Researcher: The binder covers a face of beta strands, with a neighbouring loop and helix edge, on a bacterial PqqD family protein, possibly one domain of it. It is an antibody Fv with heavy (HC) and light (LC) chains.

The target: MKAQEAVVFTDLDDGSAVLLHLDNKFYYSLNESGSFMWQLIEKNDGAMSKEKLVEALCEQFDVSPDQAQSDVSEFIEDLTREGLISVKSDS

The starting design: VH: EVQLVESGGGLVQPGRSLRLSCAASGFTFSFYWMHWARQVPGKGLEWVSGITNNGGLIEYADSVKGRFAMSRDNAKNSLYLEMNSLRTEDTALYYCAKSLLPPGLDGPPTIDVWGQGTTVTVSS VL: DIQMTQSPSSLSASVGDRVTITCRASQSIRNYLSWYQQKPGKAPKLLINSASTLQSGVPPWFSGSGSGTDFTLTISSLQPEDFATYYCQQNRAIPFTFGQGTKVEIK

Modelled complex:
């Protein structure tokens, strides 16, 4: 999955962040786990997968694998719907 | 109780400057986005500008961009609007406003609490 | 900029009437729409956030509905204290624009 180039990330210094899509000026709020996952997606430029996000979330936060799977799936669905990332079909 | 008290309004000539202040109390100021909005008496509302909790992002309405500068001092629980190159169409009641939720708690920066406003009159 | 168009600009109604005010966005704003009430000489008061979420302390005869581009504020049984001007605001995209307002006059 890959972050869209027109999206600007702003760290809010409390673990949270905002995304601004420069083409449409839409704002998106990210909580601590969302900010963490966004930064991994952006840093890895298309190499990040749902499975790797689940692993990273479980390592970084005190969450069960089942909860992490659910949170990651919802996050990716939201970001895709909003045009903030592009994803390949799951296989 | 959340309170927002604006000050610094007054009568000024076109081309001059004013600095508005907003004193905040009753909440943790540094957690919330803050806004300025304005209203000509008897007319509609206009969003003027917004600033994130830490000042990391500041945005303006096109009508004031380049002329107004918004800032905050979290140590003093204070919000500011420096208004330069004022025009007669900037005449309005200016409101300081607080977002409903802190950043990272879902949703966009909805305005929740408004101050009572401070009047700016730009007239020769 | 996303334009917000309110209808009607004003209306007169009797106590107990069902009042509806509409707000239309020039492009989709999902549910990122707030409703405000403003009484003469007072600051605006947030009634509804996220199109339909009624705020604490707001009377239960207020409700909001809609998503995308078309939104409605409903006052199911108008009370004398509901005489005010109502504004919608989108907060999906900068600048966070308001509708032009709807003045509700009692009787």
């Amino acid at each position: 999955m890959k972050a869209q180039e027109a999206v600007v990330f702003t760290d809010l210094d409390d673990g949270s962040a905002v995304l601004l899509h420069l083409d449409n000026k839409f704002y998106y709020s990210l909580n601590e786990s969302g900010s963490f996952m966004w930064q991994l997606i952006e840093k890895n430029d298309g190499a990040m997968s749902k499975e790797k996000l689940v692993e990273a979330l479980c390592e970084q936060f005190d969450v069960s694998p089942d909860q992490a799977q659910s949170d990651v799936s919802e996050f990716i669905e939201d970001l895709t719907r909003e045009g903030l990332i592009s994803v390949k079909s799951d296989s | 109780e959340v309170q927002l008290v604006e000050s610094g309004g007054g009568l000024v000539q076109p081309g001059r400057s004013l600095r508005l202040s907003c004193a905040a109390s009753g909440f943790t100021f540094s957690f919330y986005w803050m806004h300025w909005a304005r209203q000509v008496p008897g007319k509609g509302l206009e969003w003027v500008s917004g600033i994130t909790n830490n000042g990391g992002l500041i945005e303006y309405a096109d009508s004031v961009k380049g002329r107004f500068a918004m800032s905050r001092d979290n140590a003093k629980n204070s919000l500011y609007l420096e208004m330069n190159s004022l025009r007669t169409e900037d005449t309005a009641l200016y409101y300081c406003a607080k977002s409903l939720l802190p950043p990272g708690l879902d949703g966009p920066p909805t305005i929740d609490v408004w101050g009572q406003g401070t009047t700016v009159t730009v007239s020769s | 900029d996303i334009q917000m168009t309110q209808s009607p600009s004003s209306l007169s109604a009797s106590v107990g009437d069902r009042v509806t005010i509409t707000c239309r966005a020039s492009q989709s704003i999902r549910n990122y729409l707030s409703w405000y009430q403003q009484k003469p000489g007072k600051a605006p008061k947030l009634l509804i956030n996220s199109a339909s979420t009624l705020q604490s302390g707001v009377p239960p005869w207020f409700s909001g509905s809609g998503s995308g581009t078309d939104f409605t504020l409903t006052i199911s049984s108008l009370q004398p204290e509901d005489f005010a001007t109502y504004y919608c605001q989108q907060n999906r995209a900068i600048p966070f624009t308001f509708g032009q307002g709807t003045k509700v006059e009692i009787k």

Modeller: All structures and outcomes here are computed, and none is experimentally tested. Numbering runs sequentially along each chain, and residues without HC or LC are the target's. Each step starts from the working design, which changes only when a variant beats it.

Researcher: We begin with HC N53Y and P109G. HC Asn53, in CDR-H2, hydrogen-bonds to the Leu12 backbone, and HC Pro109, in CDR-H3, rests on Tyr27. Does binding improve?

Modeller: No, a large regression is predicted, with no reliable docked structure. Tyrosine may crowd the target loop, or glycine may loosen CDR-H3.

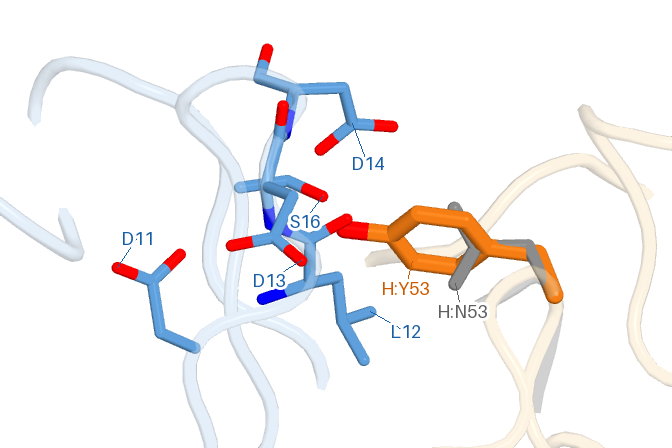
HC N53Y overlaid on the earlier pose near Leu12 and Asp14, with the old side chain gray, the new orange and target residues blue. Dashes in these pictures mark polar contacts in a single prediction; a bond that most other predictions lack is treated as absent in the text.

Researcher: Next come HC T52V and L105P. HC Thr52 in CDR-H2 touches Leu12, while HC Leu105 in CDR-H3 has no lasting contact. Is binding worse?

Modeller: No, it's predicted to be better, and both swaps are kept. HC Val52 still meets Leu12, HC Pro105 reaches Asn31, and the HC Gly104 backbone bonds to Ser29. Valine may suit its nonpolar neighbour, and proline may steady the loop.

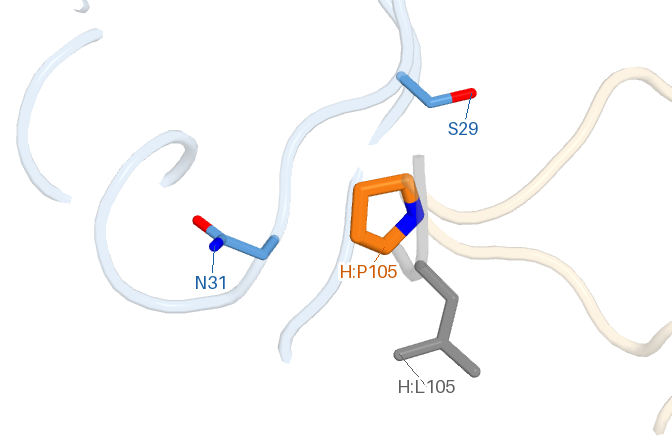
HC L105P beside Ser29 and Asn31.

Researcher: Take HC W33V with LC I94W. HC Trp33 in CDR-H1 lies against Val18 and Tyr27, and LC Ile94 in CDR-L3 pairs backbones with Lys25. Does association weaken or strengthen?

Modeller: It weakens greatly in the prediction, leaving the placement uncertain. A bulky tryptophan might disrupt that backbone pairing, though the swaps can't be separated.

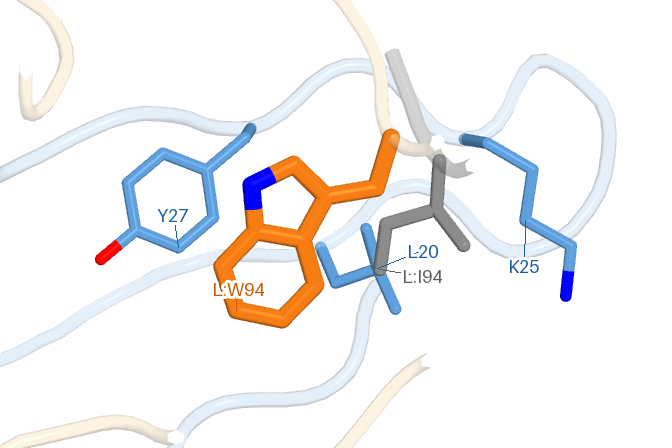
LC I94W near Leu20, Lys25 and Tyr27.

Researcher: In CDR-L3, LC Arg92 and Ala93 both touch Phe26, and the arginine also bonds to the Tyr27 backbone and forms a salt bridge with Glu82. Are LC R92Y and A93S an improvement?

Modeller: No, a predicted regression. LC Tyr92 keeps Phe26 and hydrogen-bonds to Glu82 but loses the Tyr27 bond, while LC Ser93 only grazes Phe26. A looser hold on this strand may be the cost.

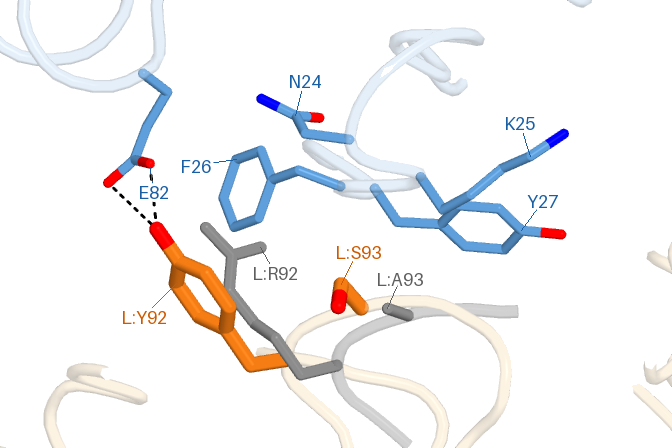
LC R92Y and A93S with Phe26, Tyr27 and Glu82.

Researcher: HC Trp33 shares Tyr27 with LC Phe96 of CDR-L3. Is binding worse with HC W33Y and LC F96Y?

Modeller: Yes, the model makes it worse. HC Tyr33 hydrogen-bonds to Tyr27 and trades Val18 for Leu12, LC Tyr96 hardly reaches Tyr27, and HC Pro105 leaves Asn31. The added hydroxyls may fit this largely nonpolar patch poorly.

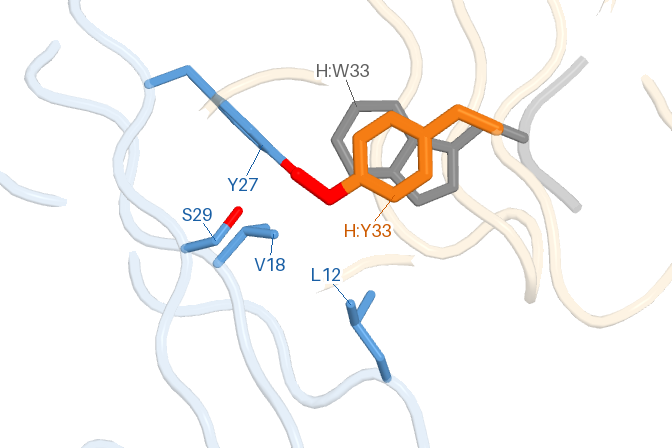
HC W33Y among Leu12, Val18 and Tyr27.

Researcher: HC Glu59 in CDR-H2 leans on Leu20, and HC Pro105 on Asn31. Do HC E59K and P105Y weaken or strengthen the association?

Modeller: They are expected to weaken it sharply, and no dependable complex emerges. Reversing a charge or losing the proline's rigidity could each be responsible.

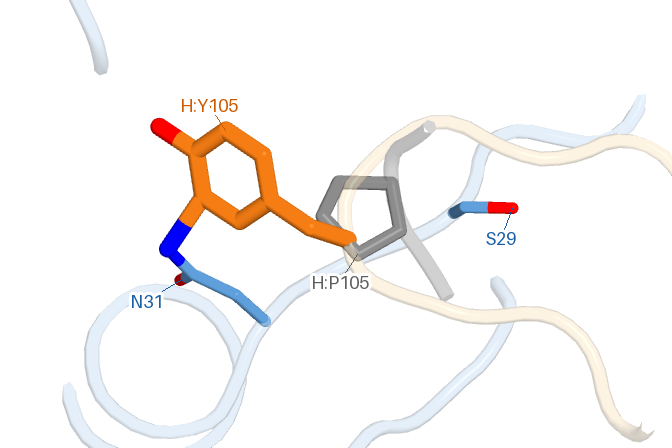
HC P105Y near Ser29 and Asn31.

Researcher: HC Asn54 in CDR-H2 bonds to Asp13 and the Asp11 backbone. Like HC Pro103 in CDR-H3, it also touches Leu12. Do HC N54H and P103A improve binding?

Modeller: No, the computed regression is large. HC His54 only brushes the aspartates, and HC positions 52, 54 and 103 all lose Leu12. Uncovering that leucine plausibly hurts.

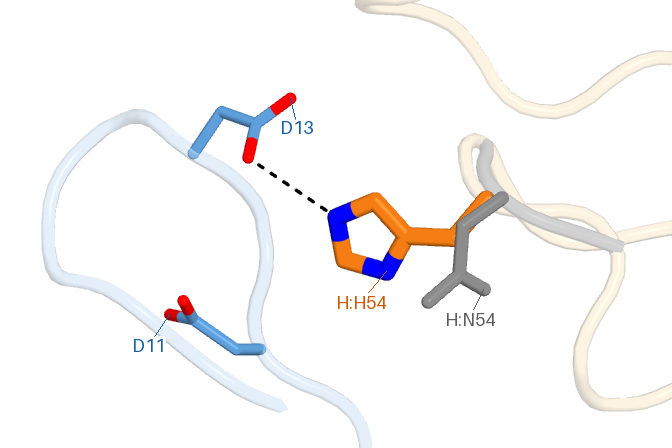
HC N54H by Asp11 and Asp13, with the old binder overlaid on the new pose.

Researcher: LC R92W and I94Q change the residues holding Phe26, Tyr27, Glu82 and the Lys25 backbone. Is binding worse?

Modeller: Yes, far worse by prediction, with no trustworthy binding mode. Tryptophan is bulky and can't form the salt bridge, and polar glutamine may be a poor substitute beside Leu20.

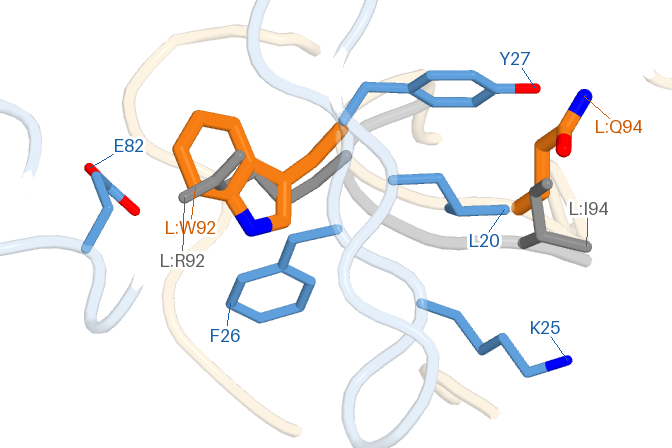
LC R92W and I94Q overlaid on the earlier pose near Lys25, Phe26 and Glu82.

Researcher: Now pair LC R92W, at that same Glu82 bridge, with HC L57H, where the CDR-H2 leucine touches Thr10. Weaker or stronger?

Modeller: Much weaker in the model, again without a settled pose. The recurring tryptophan is suspect, but it never appears alone.

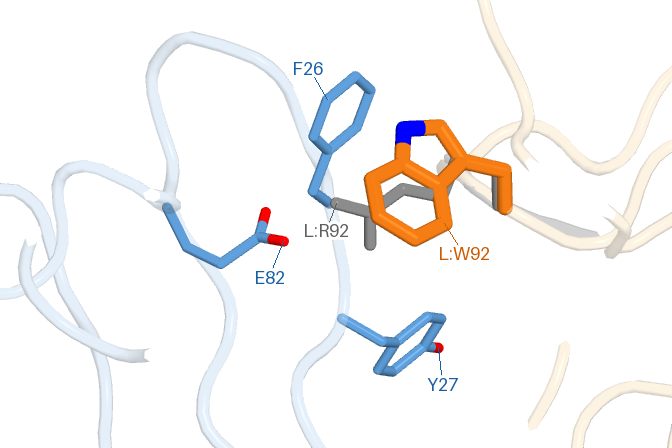
LC R92W overlaid on the earlier pose beside Phe26, Tyr27 and Glu82.

Researcher: The HC Gly104 backbone bonds to Ser29, and LC Phe96 contacts Tyr27. Are HC G104P and LC F96S an improvement?

Modeller: No, a large predicted regression, and the docking is unresolved. Proline lacks a backbone NH and restricts the loop's shape, which may matter here, while serine gives up aromatic packing.

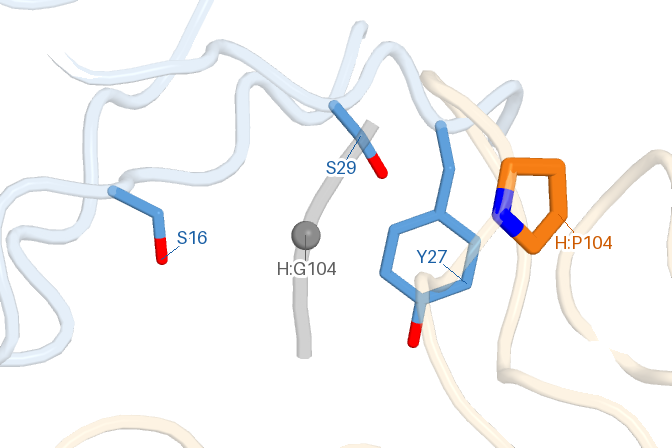
HC G104P overlaid on the earlier pose near Ser16, Tyr27 and Ser29.

Researcher: HC Val52 sits on Leu12 and HC Leu57 on Thr10. Is binding worse with HC V52F and L57D?

Modeller: Yes, it's computed to be far worse, with no convincing placement. Phenylalanine may be too large, or aspartate may bring charge too near nonpolar surface.

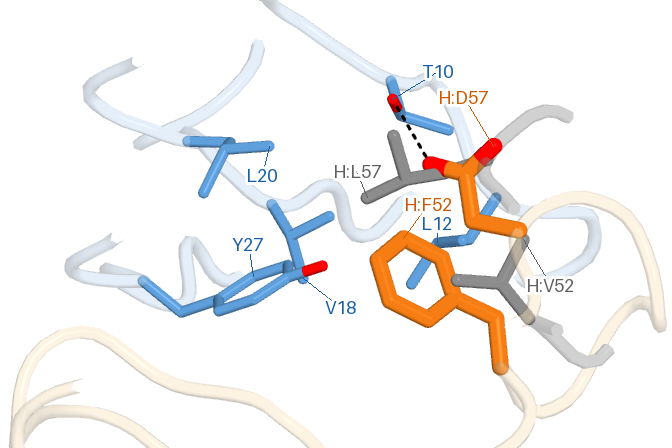
HC V52F and L57D near Thr10, Leu12 and Tyr27.

Researcher: HC W33I replaces the ring on Val18 and Tyr27, and HC G56S replaces a CDR-H2 glycine that skims Thr10. Does association weaken or strengthen?

Modeller: Neither, the prediction says. Both new residues make only faint contact, while HC Asn53 shifts to pack on Leu12 and bond to Asp14. The tryptophan seems dispensable, perhaps because CDR-H2 compensates.

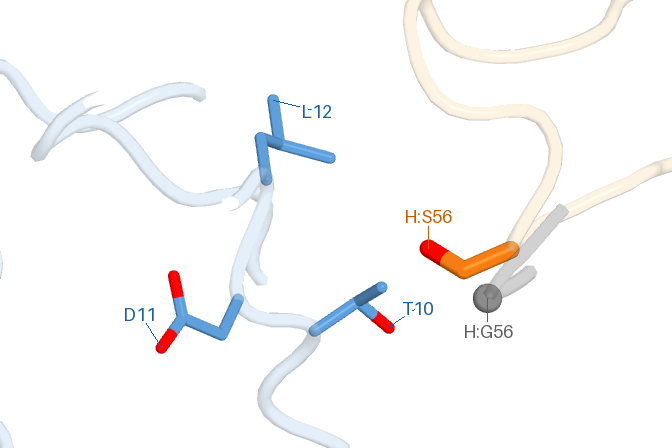
HC G56S beside Thr10, Asp11 and Leu12.

Researcher: In the working design, HC Asp106 and Pro109 of CDR-H3 have no persistent contacts. Do HC D106L and P109I improve binding?

Modeller: Yes, a predicted improvement, and both carry forward. HC Leu106 nestles among Tyr28, Leu30, Phe75, Asp78, Leu79 and Leu84, and HC Ile109 meets Ser29. That mostly hydrophobic pocket between strand and helix probably suits leucine better than a charge, though either swap may contribute.

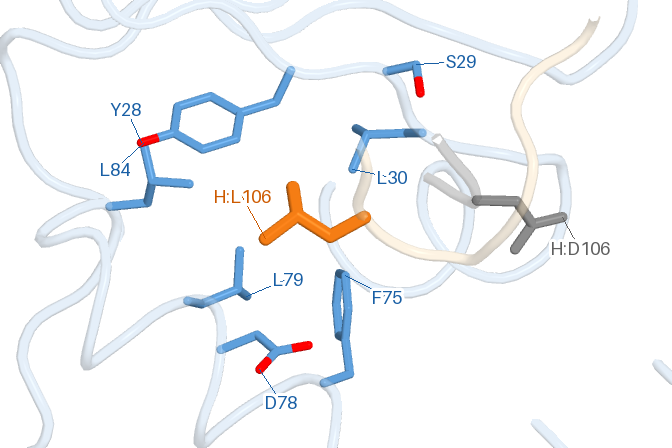
HC D106L among Tyr28, Leu30, Phe75 and Leu79, with the old binder overlaid on the new pose.

Researcher: HC W33I returns, removing the ring from Val18 and Tyr27, now with LC R30I. LC Arg30 in CDR-L1 bridges to Glu82 but lies near the positive Arg81. Is binding worse?

Modeller: No, it's predicted to be far better, and this becomes the working design. Both isoleucines touch only lightly, but HC Val52 gains Val18, HC Ile109 gains Tyr28 and LC Ile94 gains Leu20. Less bulk and less repulsion may let the neighbours settle closer.

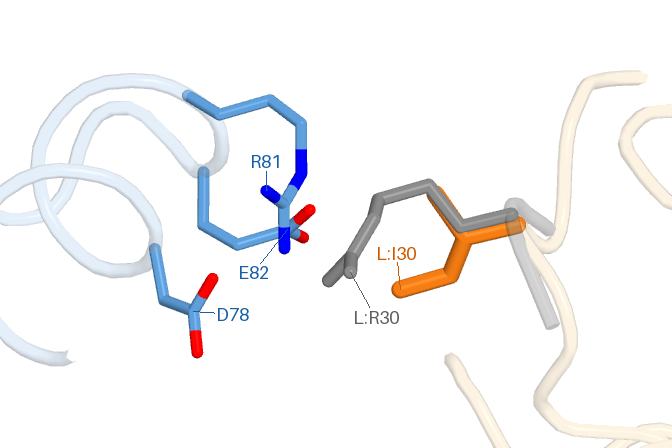
LC R30I near Asp78, Arg81 and Glu82.

Researcher: LC Arg92 holds Phe26, Tyr27 and Glu82, and LC Phe96 touches Tyr27. Do LC R92Q and F96T weaken or strengthen the association?

Modeller: They do neither in the model. LC Gln92 retains Phe26 and the Tyr27 backbone pairing and hydrogen-bonds to Tyr28 and Glu82, while LC Thr96 scarcely meets Tyr27. Apparently neither the salt bridge nor that ring is essential here.

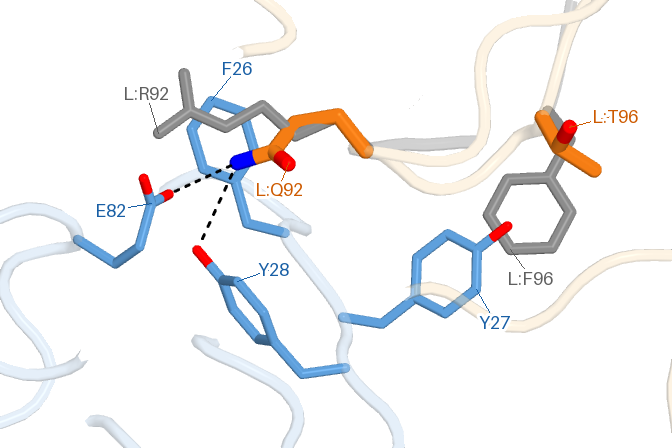
LC R92Q and F96T with Phe26, Tyr27, Tyr28 and Glu82.

Researcher: HC Asn54 still engages Asp11, Leu12 and Asp13, and LC Ile30 grazes Glu82. Are HC N54T and LC I30Y an improvement?

Modeller: No, predicted binding is neither better nor worse. HC Thr54 drops the hydrogen bonds but packs against Leu12 and Asp13, and LC Tyr30 rests on Arg81. Those bonds appear replaceable.

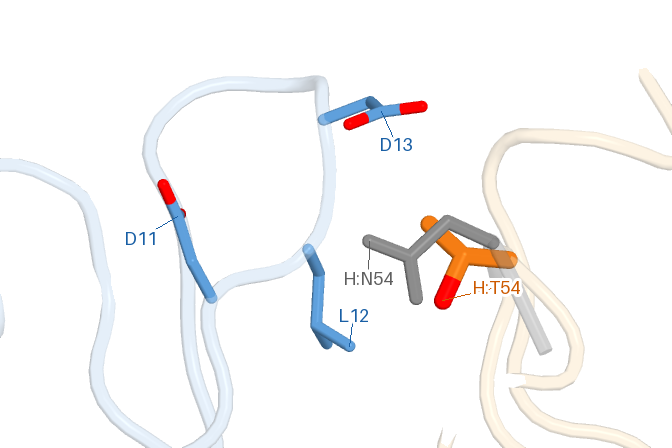
HC N54T beside Asp11, Leu12 and Asp13.

Researcher: HC Pro105 now lies on Asn31 and Phe75, and LC Ala93 on Phe26. Is binding worse with HC P105G and LC A93I?

Modeller: Yes, the prediction is far worse and yields no credible complex. Glycine may slacken the loop beside HC Leu106, or isoleucine may crowd Phe26.

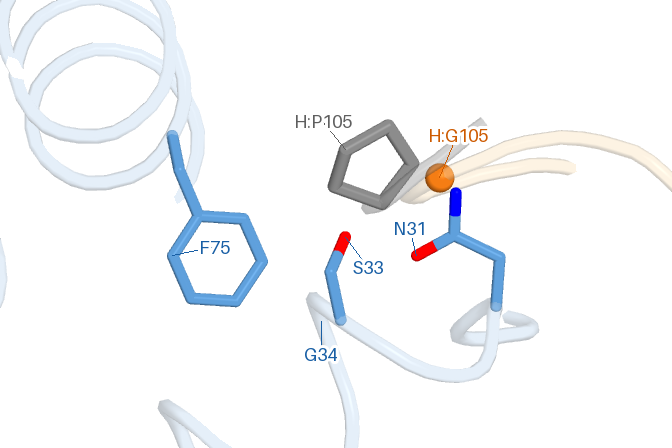
HC P105G near Asn31, Gly34 and Phe75.

Researcher: HC N54D and G56D replace the asparagine bonded to Asp11 and Asp13 and the glycine skimming Thr10. Weaker or stronger?

Modeller: Neither, as computed. HC Asp54 sits near the like-charged Asp13, and HC Asp56 stays marginal. The contacts don't explain why the repulsion is tolerated.

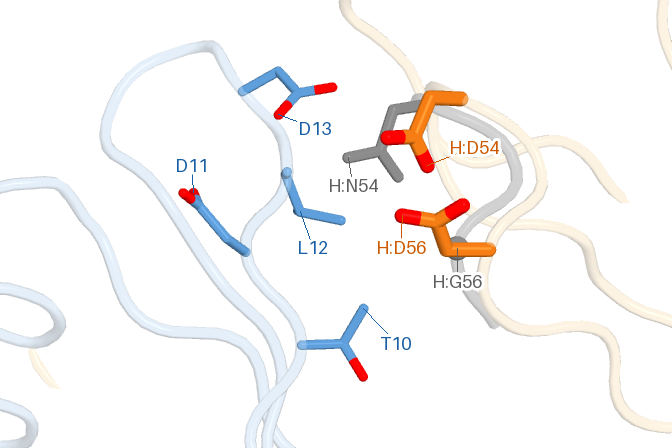
HC N54D and G56D along Thr10, Asp11, Leu12 and Asp13.

Researcher: Which design comes out best?

Modeller: The one carrying HC W33I, T52V, L105P, D106L and P109I with LC R30I. It is predicted to bind far better than the start, with a confidently modelled interface.

Its sequence: VH: EVQLVESGGGLVQPGRSLRLSCAASGFTFSFYIMHWARQVPGKGLEWVSGIVNNGGLIEYADSVKGRFAMSRDNAKNSLYLEMNSLRTEDTALYYCAKSLLPPGPLGPITIDVWGQGTTVTVSS VL: DIQMTQSPSSLSASVGDRVTITCRASQSIINYLSWYQQKPGKAPKLLINSASTLQSGVPPWFSGSGSGTDFTLTISSLQPEDFATYYCQQNRAIPFTFGQGTKVEIK

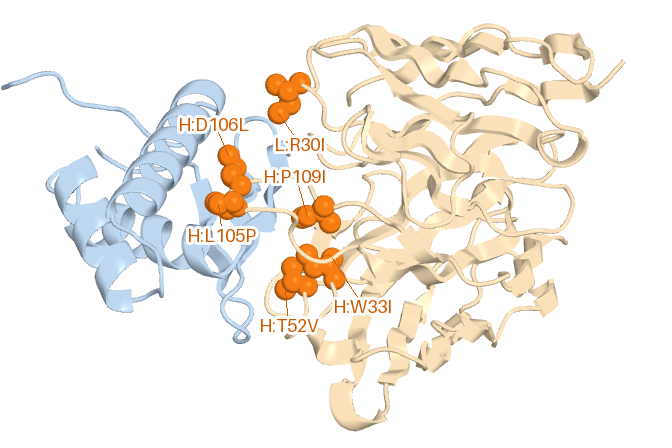
The final complex, with the target pale blue, the binder pale orange and changed side chains as orange spheres.

Researcher: What does this target want from a binder?

Modeller: The predictions favor leucine at HC 106 in the pocket by Leu30, Phe75 and Leu79, proline at HC 105, and isoleucine at HC 109 across Tyr27 to Ser29. Backbone bonds from HC Gly104 and Gly107 hold Asn31 and Ser29. Moderate aliphatic side chains at HC 52, HC 57 and LC 94 cover Leu12, Val18, Leu20 and Tyr27. LC 92 suits a long polar residue, arginine or glutamine, that pairs backbones with Tyr27 and reaches Glu82, beside a small alanine at LC 93.

They also favor isoleucine at HC 33 together with an uncharged LC 30 near Arg81, while HC 54 and 56 allow some variety. They discourage new aromatic bulk at HC 52, HC 53, LC 92 or LC 94, and glycine in place of the CDR-H3 prolines. Since every swap comes paired, each single-position lesson remains an inference.